Side-chain swaps in a nanobody against a clostridial 2'-5' RNA ligase

How does a binder grip a surface made mostly of loops and rich in polar groups? This site on a 2'-5' RNA ligase from Clostridia presents acidic side chains, amides and exposed backbone, with a valine, a tyrosine and a proline among them. Water already serves the polar groups well, so a binder has to make up for whatever water it displaces. All structures and changes in binding described here are computed, and none has been measured.

The target sequence: MQEKFLYLMATFDKETSKRMKEIERTINKEDIVGYQTPNIPHHITLASFDIDHEDEIKQMLQDVSANTKSFNLDFNHIGLFGLKVLFLAPDVNYELLELLRKFDEVCIKDNNGWTAHTTILIDEAENIQKALPIVAHSFQHINARVTSLSLYEFFPTRFIAKYDLQWPI

The starting nanobody (VHH), 112 residues long: EVQLVESGGGLVQAGGSLRLSCVASGIDVRLDEIAWYRQPPGNERDWVATIARKLIYYADSVKGRFTVSRDNAKNTLYLQMNSLEPEDTATYYCWDAFNDIWGQGTLVTVSS

Backbone model:
């Protein structure tokens, strides 16, 4: 049984989210739906935390979001984690790395490190192989905008809070 | 507009079976988290089962007796209820978790 944890996501503006949903729909039309968590937005994972720290993390996110400007993030390629995850891949920039770094001291450490990605499909190998050319055909450069931090508890999924980043002056 | 419409309720003797339908519009039943709930007379709604993409979960009280399935072409969920007991008597609802939309419900009465 998987233990519960808090999951922090960088989330995008409405236009970016719409474009990413459109890409996902191209594989849904072929009856490829996957195992990814329903009813969460497309995102970049920033950190995971123990559930015991929820109040501390909420306060930290309030402070971070108040002092962090929203930023653009270009998606120019797609990628795979084996034949298990198909994703859109951003060109990592300083704004994203600076945001990620704010959570280094408090997050659960990943043995394999961090790779920036926005998941489109988690599925069995056969479906990943079918989906890859479909997603590649529909994918064009996305100038995404990261506008918010969203915090969830998994599993089961519970939305906790969304914190808007500051708009540049 | 998101709508959910349940049907298939009725009167059945203990030990019997019924199949409930939940016809959805405005969502894709393959993608959303959708649940069956039931409300026994005079009581609060109790969770029965949830389908979330390829994963299905059941309340302990119905495991082995109830089965969720769907027909993607008809955008419809089913709840197959077997080995019914009088304690299964309730109004059964489907619920779309993301939109927080409930159907109108369908009454199931299990006589002893």
């Amino acid at each position: 049984m998987q233990e519960k944890f808090l999951y922090l996501m960088a989330t995008f503006d409405k236009e970016t989210s719409k474009r990413m949903k459109e890409i996902e729909r191209t594989i849904n039309k072929e009856d490829i739906v996957g195992y990814q968590t329903p009813n969460i937005p497309h995102h970049i994972t920033l950190a995971s935390f123990d559930i015991d720290h929820e109040d501390e993390i909420k306060q930290m996110l309030q402070d971070v979001s108040a002092n962090t400007k929203s930023f653009n993030l270009d998606f120019n390629h797609i990628g795979l984690f084996g034949l298990k995850v198909l994703f859109l891949a951003p060109d990592v920039n300083y704004e994203l790395l600076e945001l990620l770094r704010k959570f280094d001291e408090v997050c659960i450490k990943d043995n394999n490190g961090w790779t920036a990605h926005t998941t489109i499909l988690i599925d069995e190998a056969e479906n990943i192989q079918k989906a890859l050319p479909i997603v590649a055909h529909s994918f064009q450069h996305i100038n995404a905008r990261v506008t918010s931090l969203s915090l969830y508890e998994f599993f089961p999924t519970r939305f906790i809070a969304k914190y808007d980043l500051q708009w540049p002056i | 507009e998101v709508q959910l419409v349940e049907s298939g309720g009725g009167l059945v003797q203990a030990g019997g079976s019924l199949r409930l339908s939940c016809v959805a519009s405005g969502i894709d039943v393959r993608l959303d988290e959708i649940a069956w709930y039931r409300q026994p007379p005079g009581n609060e709604r109790d969770w029965v089962a949830t389908i979330a993409r390829k994963l299905i979960y059941y309340a302990d009280s119905v495991k082995g007796r109830f089965t969720v399935s769907r027909d993607n072409a008809k955008n419809t969920l089913y709840l197959q209820m077997n080995s019914l007991e009088p304690e299964d008597t309730a109004t059964y609802y489907c619920w779309d978790a993301f939109n927080d939309i409930w159907g109108q419900g369908t009454l199931v009465t299990v006589s002893s």

Numbering runs sequentially along each chain and follows no antibody scheme. CDR1, CDR2 and CDR3 are the nanobody's binding loops. Each mutant is made from, and compared with, the best design so far, called the reference.

1. How does D32G in CDR1 rate: helpful, harmful or neutral? Neutral, by prediction. The binder's D32 only grazes target N39, and glycine likewise just brushes target P38 and N39. Next door, the backbone of binder E33 loses its hydrogen bond to N39. The aspartate seems to contribute little in this setting, or else small gains and losses cancel. The starting design remains the reference.

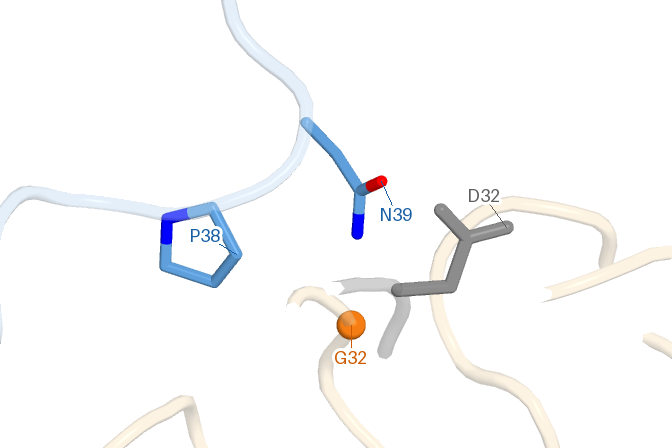
Close-up of D32G, with the old side chain in gray, the new residue in orange, and target P38 and N39 in blue. In every panel, a dashed line is a polar contact in that particular model; a bond that most other predictions lack is treated as absent in the text.

2. What is the call on L55F in CDR2: keep, cut or indifferent? Cut; predicted binding worsens sharply. The binder's L55 rests against target Y35, but with phenylalanine there, the nanobody cannot be placed on the target with confidence. Aromatic rings can pair well if the geometry allows, and a rigid, flat ring may simply be the wrong shape for the space beside this tyrosine.

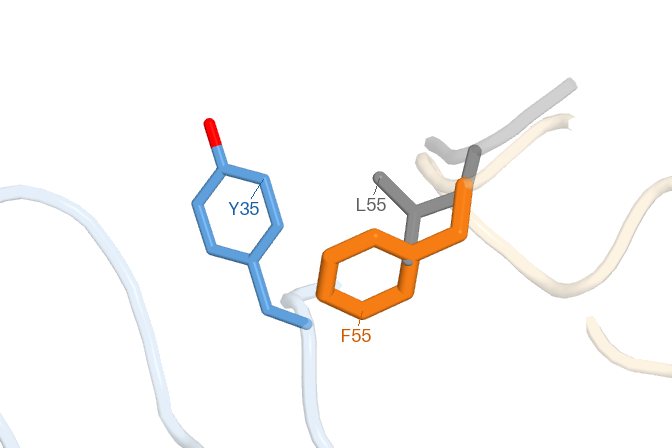
Close-up of L55F with target Y35.

3. Is R30K in CDR1 a good idea or a bad one for binding? A bad idea; modelled binding drops a long way. The binder's R30 forms a salt bridge with target D31, hydrogen-bonds to the backbone of target N28 and lies against target V33. The lysine mutant has no reliable bound arrangement. Since the charge is unchanged, the likely loss is arginine's broad guanidinium group, which can reach an acid and a backbone carbonyl together more readily than lysine's amine can.

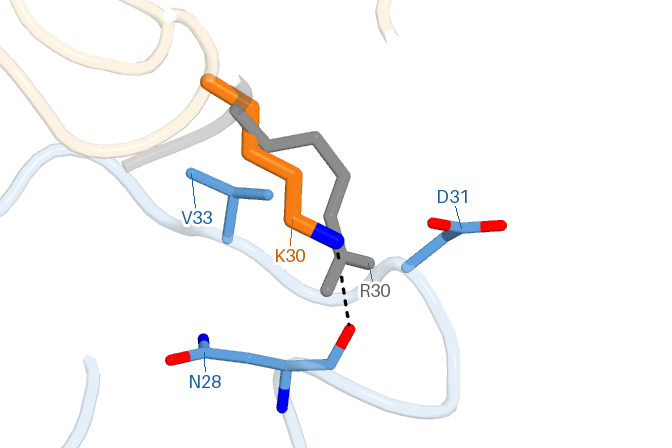
Close-up of R30K with target N28, D31 and V33.

4. Does F98L in CDR3 help, hurt or make no difference? It makes little difference to predicted binding. Leucine sits against target N39 as the phenylalanine does, while the backbone hydrogen bond from binder E33 to N39 disappears. The aromatic ring apparently offers nothing here that an aliphatic side chain cannot match. The reference keeps F98.

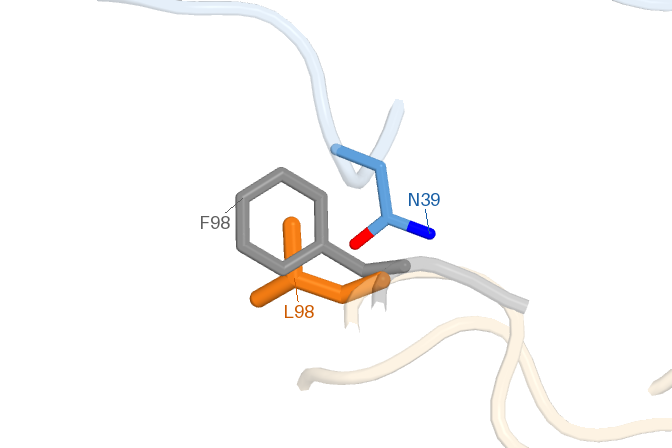
Close-up of F98L with target N39.

5. Should R53S in CDR2, together with F98Y in CDR3, be kept, cut or met with indifference? Cut; computed binding is far worse. The binder's R53 makes a salt bridge with target E24, hydrogen-bonds to the backbone of target V33 and Q36, and presses against G34 and Q36. Binder F98 touches only target N39. No trustworthy complex emerges for the mutant. Losing the arginine's network is the more obvious suspect, but this pair alone cannot assign the blame.

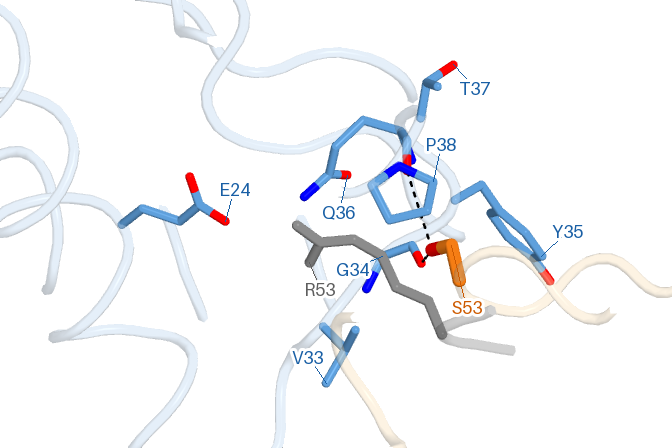
Close-up of R53S with target E24 and the stretch from V33 to P38.

6. How about L31S in CDR1, good idea or bad? Bad; expected affinity falls steeply. The binder's L31 nestles against target N28 and V33, and the serine mutant finds no convincing way to sit on the target. Serine is short and polar, so it probably cannot cover the valine, one of the few greasy spots on this surface.

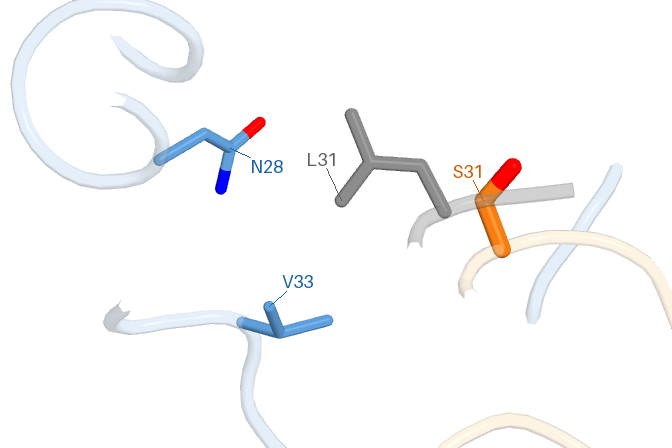
Close-up of L31S with target N28 and V33.

7. How do L31Y and D32E, neighbours in CDR1, rate as a pair? They hurt predicted binding badly. In the reference, binder L31 meets target N28 and V33, while binder D32 hardly reaches target N39. With both swapped, the placement of the nanobody becomes uncertain. Tyrosine may be too bulky where serine is too small, which would suggest a close fit around leucine, although the longer acid at position 32 could also contribute.

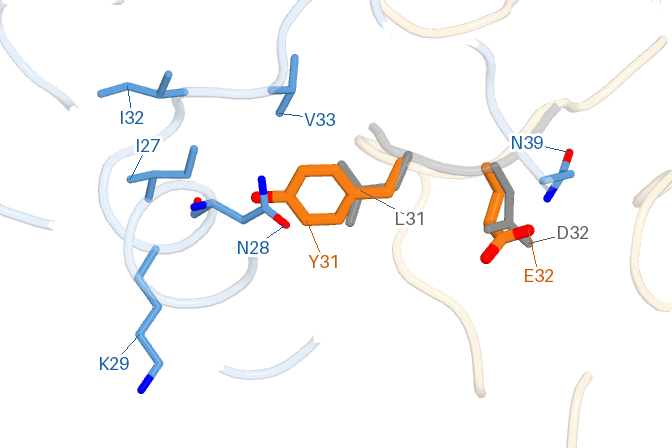
Close-up of L31Y and D32E laid onto the earlier design's pose, with target residues including N28, V33 and N39.

8. What is the call on F98G in CDR3: keep, cut or indifferent? Keep; predicted binding improves. Phenylalanine leans on target N39, whereas glycine only skims it. Over in CDR2, binder R53 gains contact with target V33 as binder K54 loses it. These small shifts do not clearly explain the gain. Given that leucine is neutral here, removing the side chain altogether may let the loops settle more comfortably. The F98G mutant becomes the reference.

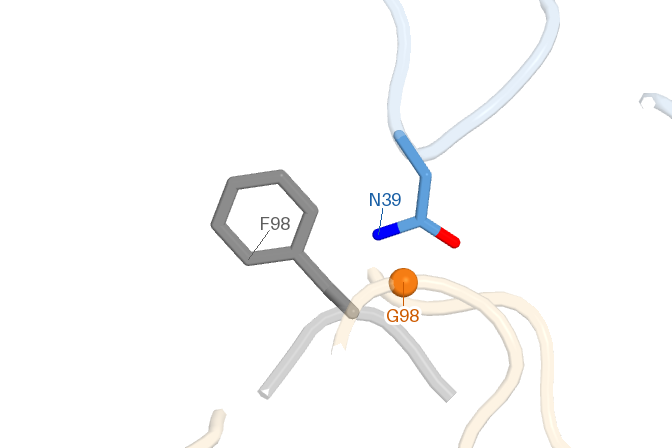
Close-up of F98G with target N39.

9. With G98 in place, is D32G in CDR1 a good idea or a bad one? A good idea; modelled affinity rises. In this reference, binder D32 hydrogen-bonds to target N39, and glycine gives that up for faint contact with target P38 and N39. The bond may not repay the cost of stripping water from a carboxylate, or glycine may allow a better backbone shape. The same swap is neutral in the starting design, so its value depends on the rest of the binder. The reference now carries D32G and F98G.

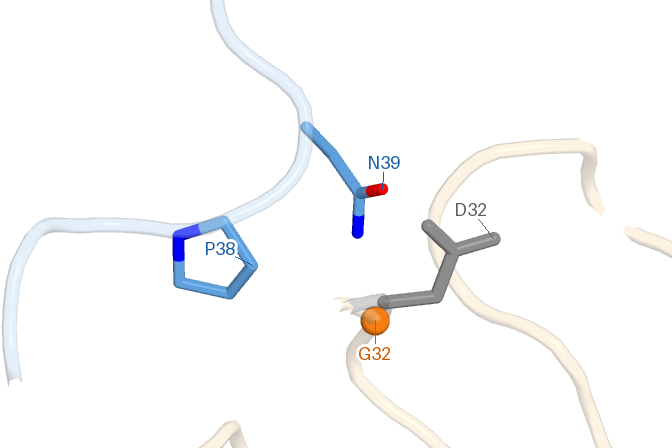
Close-up of D32G with target P38 and N39.

10. Does K54V in CDR2 help, hurt or leave things level? It hurts, according to the prediction. The binder's K54 lies along target G34 and Y35 and forms a salt bridge with target D123. Valine keeps the contact with G34 and Y35 and adds target V33, and binder R53 picks up target Y35, but the salt bridge is gone. The extra packing appears to be worth less than the charge pair, and K54 stays.

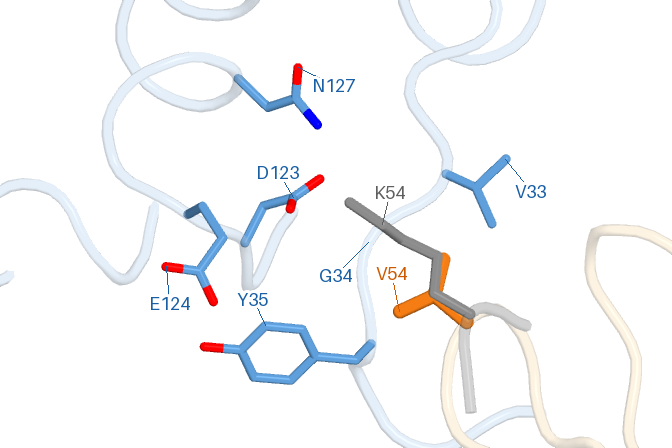
Close-up of K54V with target V33, G34, Y35, D123, E124 and N127.

11. And the call on R53S by itself, in CDR2? Cut; computed binding worsens greatly. The binder's R53 ties target E24 to the backbone of target V33 and Q36 while lying against that same loop. With serine, no dependable bound structure is found, presumably because it has neither the reach nor the charge. This swap alone is enough to produce a loss like that of mutant 5, which leaves the effect of F98Y unknown.

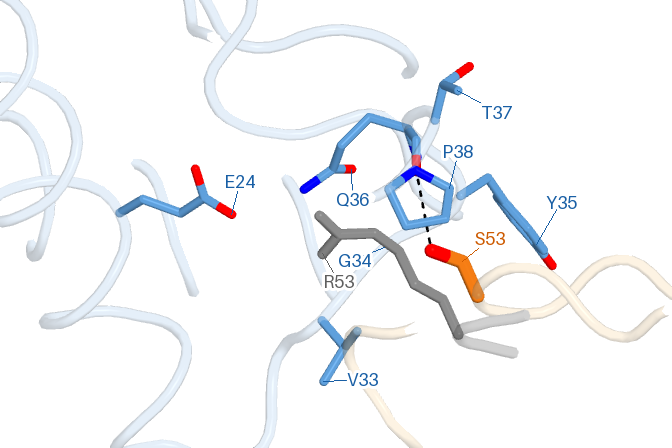
Close-up of R53S with target E24 and residues V33 through P38.

12. What about R53N with K54Y, both in CDR2: good idea or bad? Bad; predicted binding drops heavily. The swaps remove the positive charges that pair binder R53 with target E24 and binder K54 with target D123, and the mutant has no clear position on the target. Asparagine and tyrosine can both form hydrogen bonds, but that seems a poor substitute opposite these acids. How the damage divides between them is unresolved.

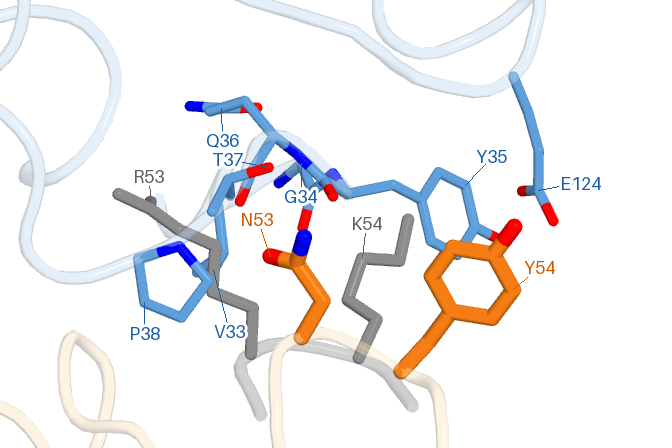
Close-up of R53N and K54Y laid onto the earlier design's pose, with target V33 through P38 and E124.

13. How does R53H in CDR2 rate: helpful, harmful or neutral? Very harmful to expected binding. The mutant yields no credible complex to set beside arginine's salt bridge to target E24 and its bonds to the backbone of target V33 and Q36. Histidine is shorter and mostly uncharged near neutral pH. Taken with serine, it suggests that this position needs length, charge and hydrogen-bond donors all together.

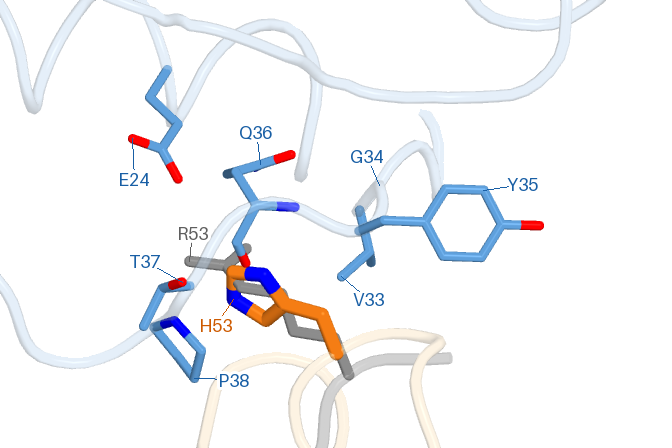
Close-up of R53H with target E24 and the segment from V33 to P38.

14. Keep, cut or indifferent on G32M in CDR1? Cut; modelled binding worsens. Methionine, like glycine, makes only glancing contact with target P38 and N39, so the contacts do not explain the difference. Perhaps the loop benefits from glycine's backbone freedom, or a long side chain is a burden when it has nowhere to bury itself. The reference keeps G32.

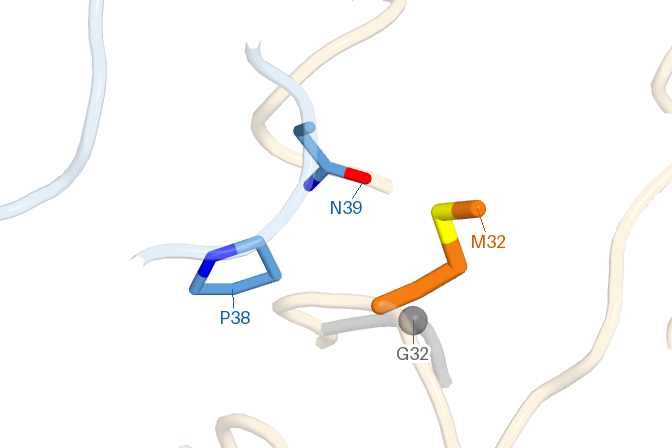
Close-up of G32M with target P38 and N39.

15. Is E33L in CDR1, along with L55R in CDR2, a good idea or a bad one? A good idea; predicted affinity rises. Binder L33 sits against target P38 as the glutamate does, plausibly a better match for proline's nonpolar ring. Binder R55 preserves leucine's contact with target Y35 and adds a hydrogen bond to its backbone, which a flexible arginine can offer and phenylalanine cannot. Both swaps also make the binder more positive opposite an acidic site. Neither can claim the gain alone, and both pass into the reference.

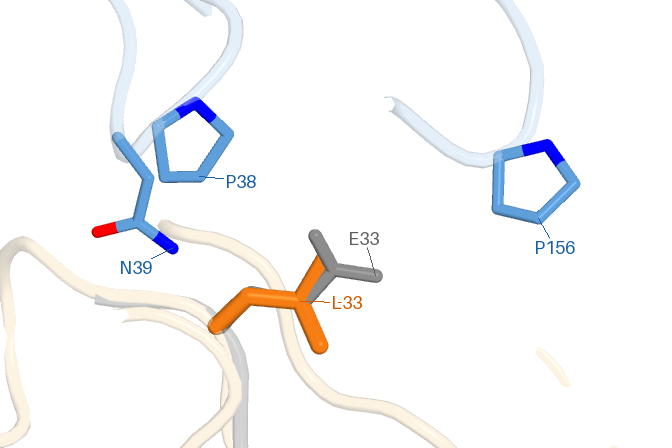
Close-up of E33L with target P38, N39 and P156.

16. Do R30Q and L33A, both in CDR1, help, hurt or come out even? They hurt computed binding severely. Glutamine at binder position 30 still touches target V33, but it loses arginine's salt bridge to target D31 and the hydrogen bond to the backbone of target N28. Alanine at binder position 33 stays against target P38. The lost contacts point toward R30Q, though the pair does not prove it.

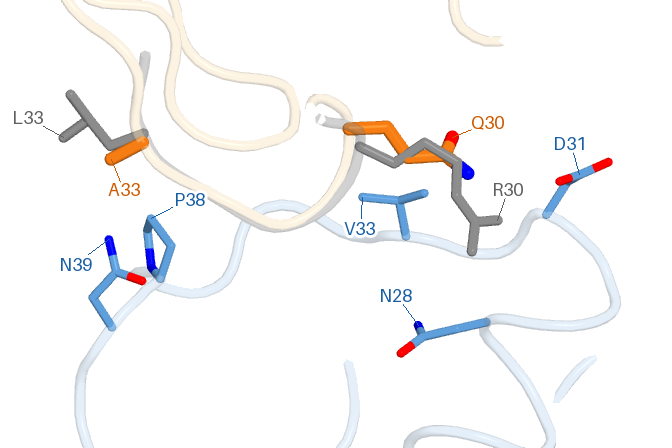
Close-up of R30Q and L33A with target N28, D31, V33, P38 and N39.

17. What is the call on L33A alone, in CDR1? Indifferent; predicted binding is about flat. Leucine lies firmly against target P38, whereas alanine only brushes P38 and N39, so close packing on the proline seems dispensable. That implicates R30Q in the loss seen with mutant 16. It also hints that any benefit from E33L comes more from removing the acid than from adding bulk. The reference keeps L33.

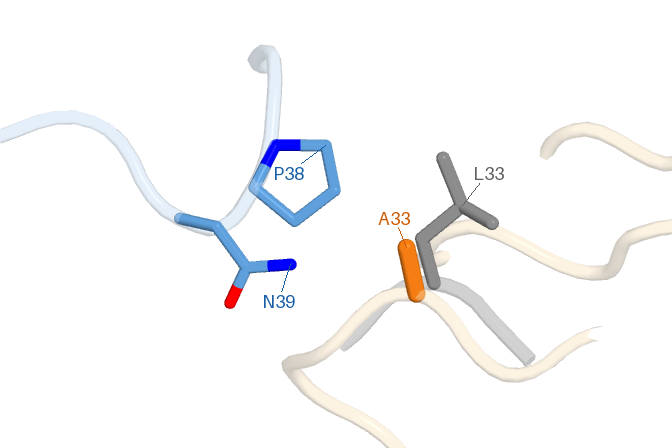
Close-up of L33A with target P38 and N39.

Which design comes out best overall? Mutant 15, which carries D32G, E33L, L55R and F98G. It is predicted to bind far better than the starting design, and confidence in its modelled interface is moderate.

Its sequence: EVQLVESGGGLVQAGGSLRLSCVASGIDVRLGLIAWYRQPPGNERDWVATIARKRIYYADSVKGRFTVSRDNAKNTLYLQMNSLEPEDTATYYCWDAGNDIWGQGTLVTVSS

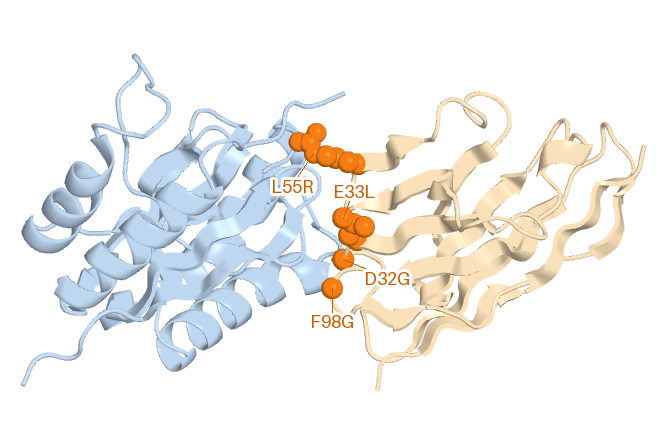
The whole final complex, with the target in pale blue, the binder in pale orange and the side chains that differ from the start as orange spheres.

So what does this target want from a binder? The predictions favor long, positively charged side chains that pair with its acids and bond to its exposed backbone. Binder R30 serves target D31 and the backbone of N28, while binder R53 serves target E24 and the backbone of V33 and Q36. In the final model, binder K54 forms salt bridges with target D123 and E124, and its backbone hydrogen-bonds to that of target G34. Alongside these, binder L31 supplies a medium-sized nonpolar side chain against target N28 and V33.

Around that core, the predictions favor glycine at binder position 98 and, once that is present, at position 32, both near target N39. They also favor arginine at binder position 55, beside target Y35, in combination with leucine or alanine at binder position 33, near target P38. They argue against replacing R30 or R53, even where the charge is kept as in R30K, and against trading the charge of K54 for extra packing. The other things to avoid are a small polar residue at binder position 31, and possibly a bulky one, a methionine at 32, and a phenylalanine at 55.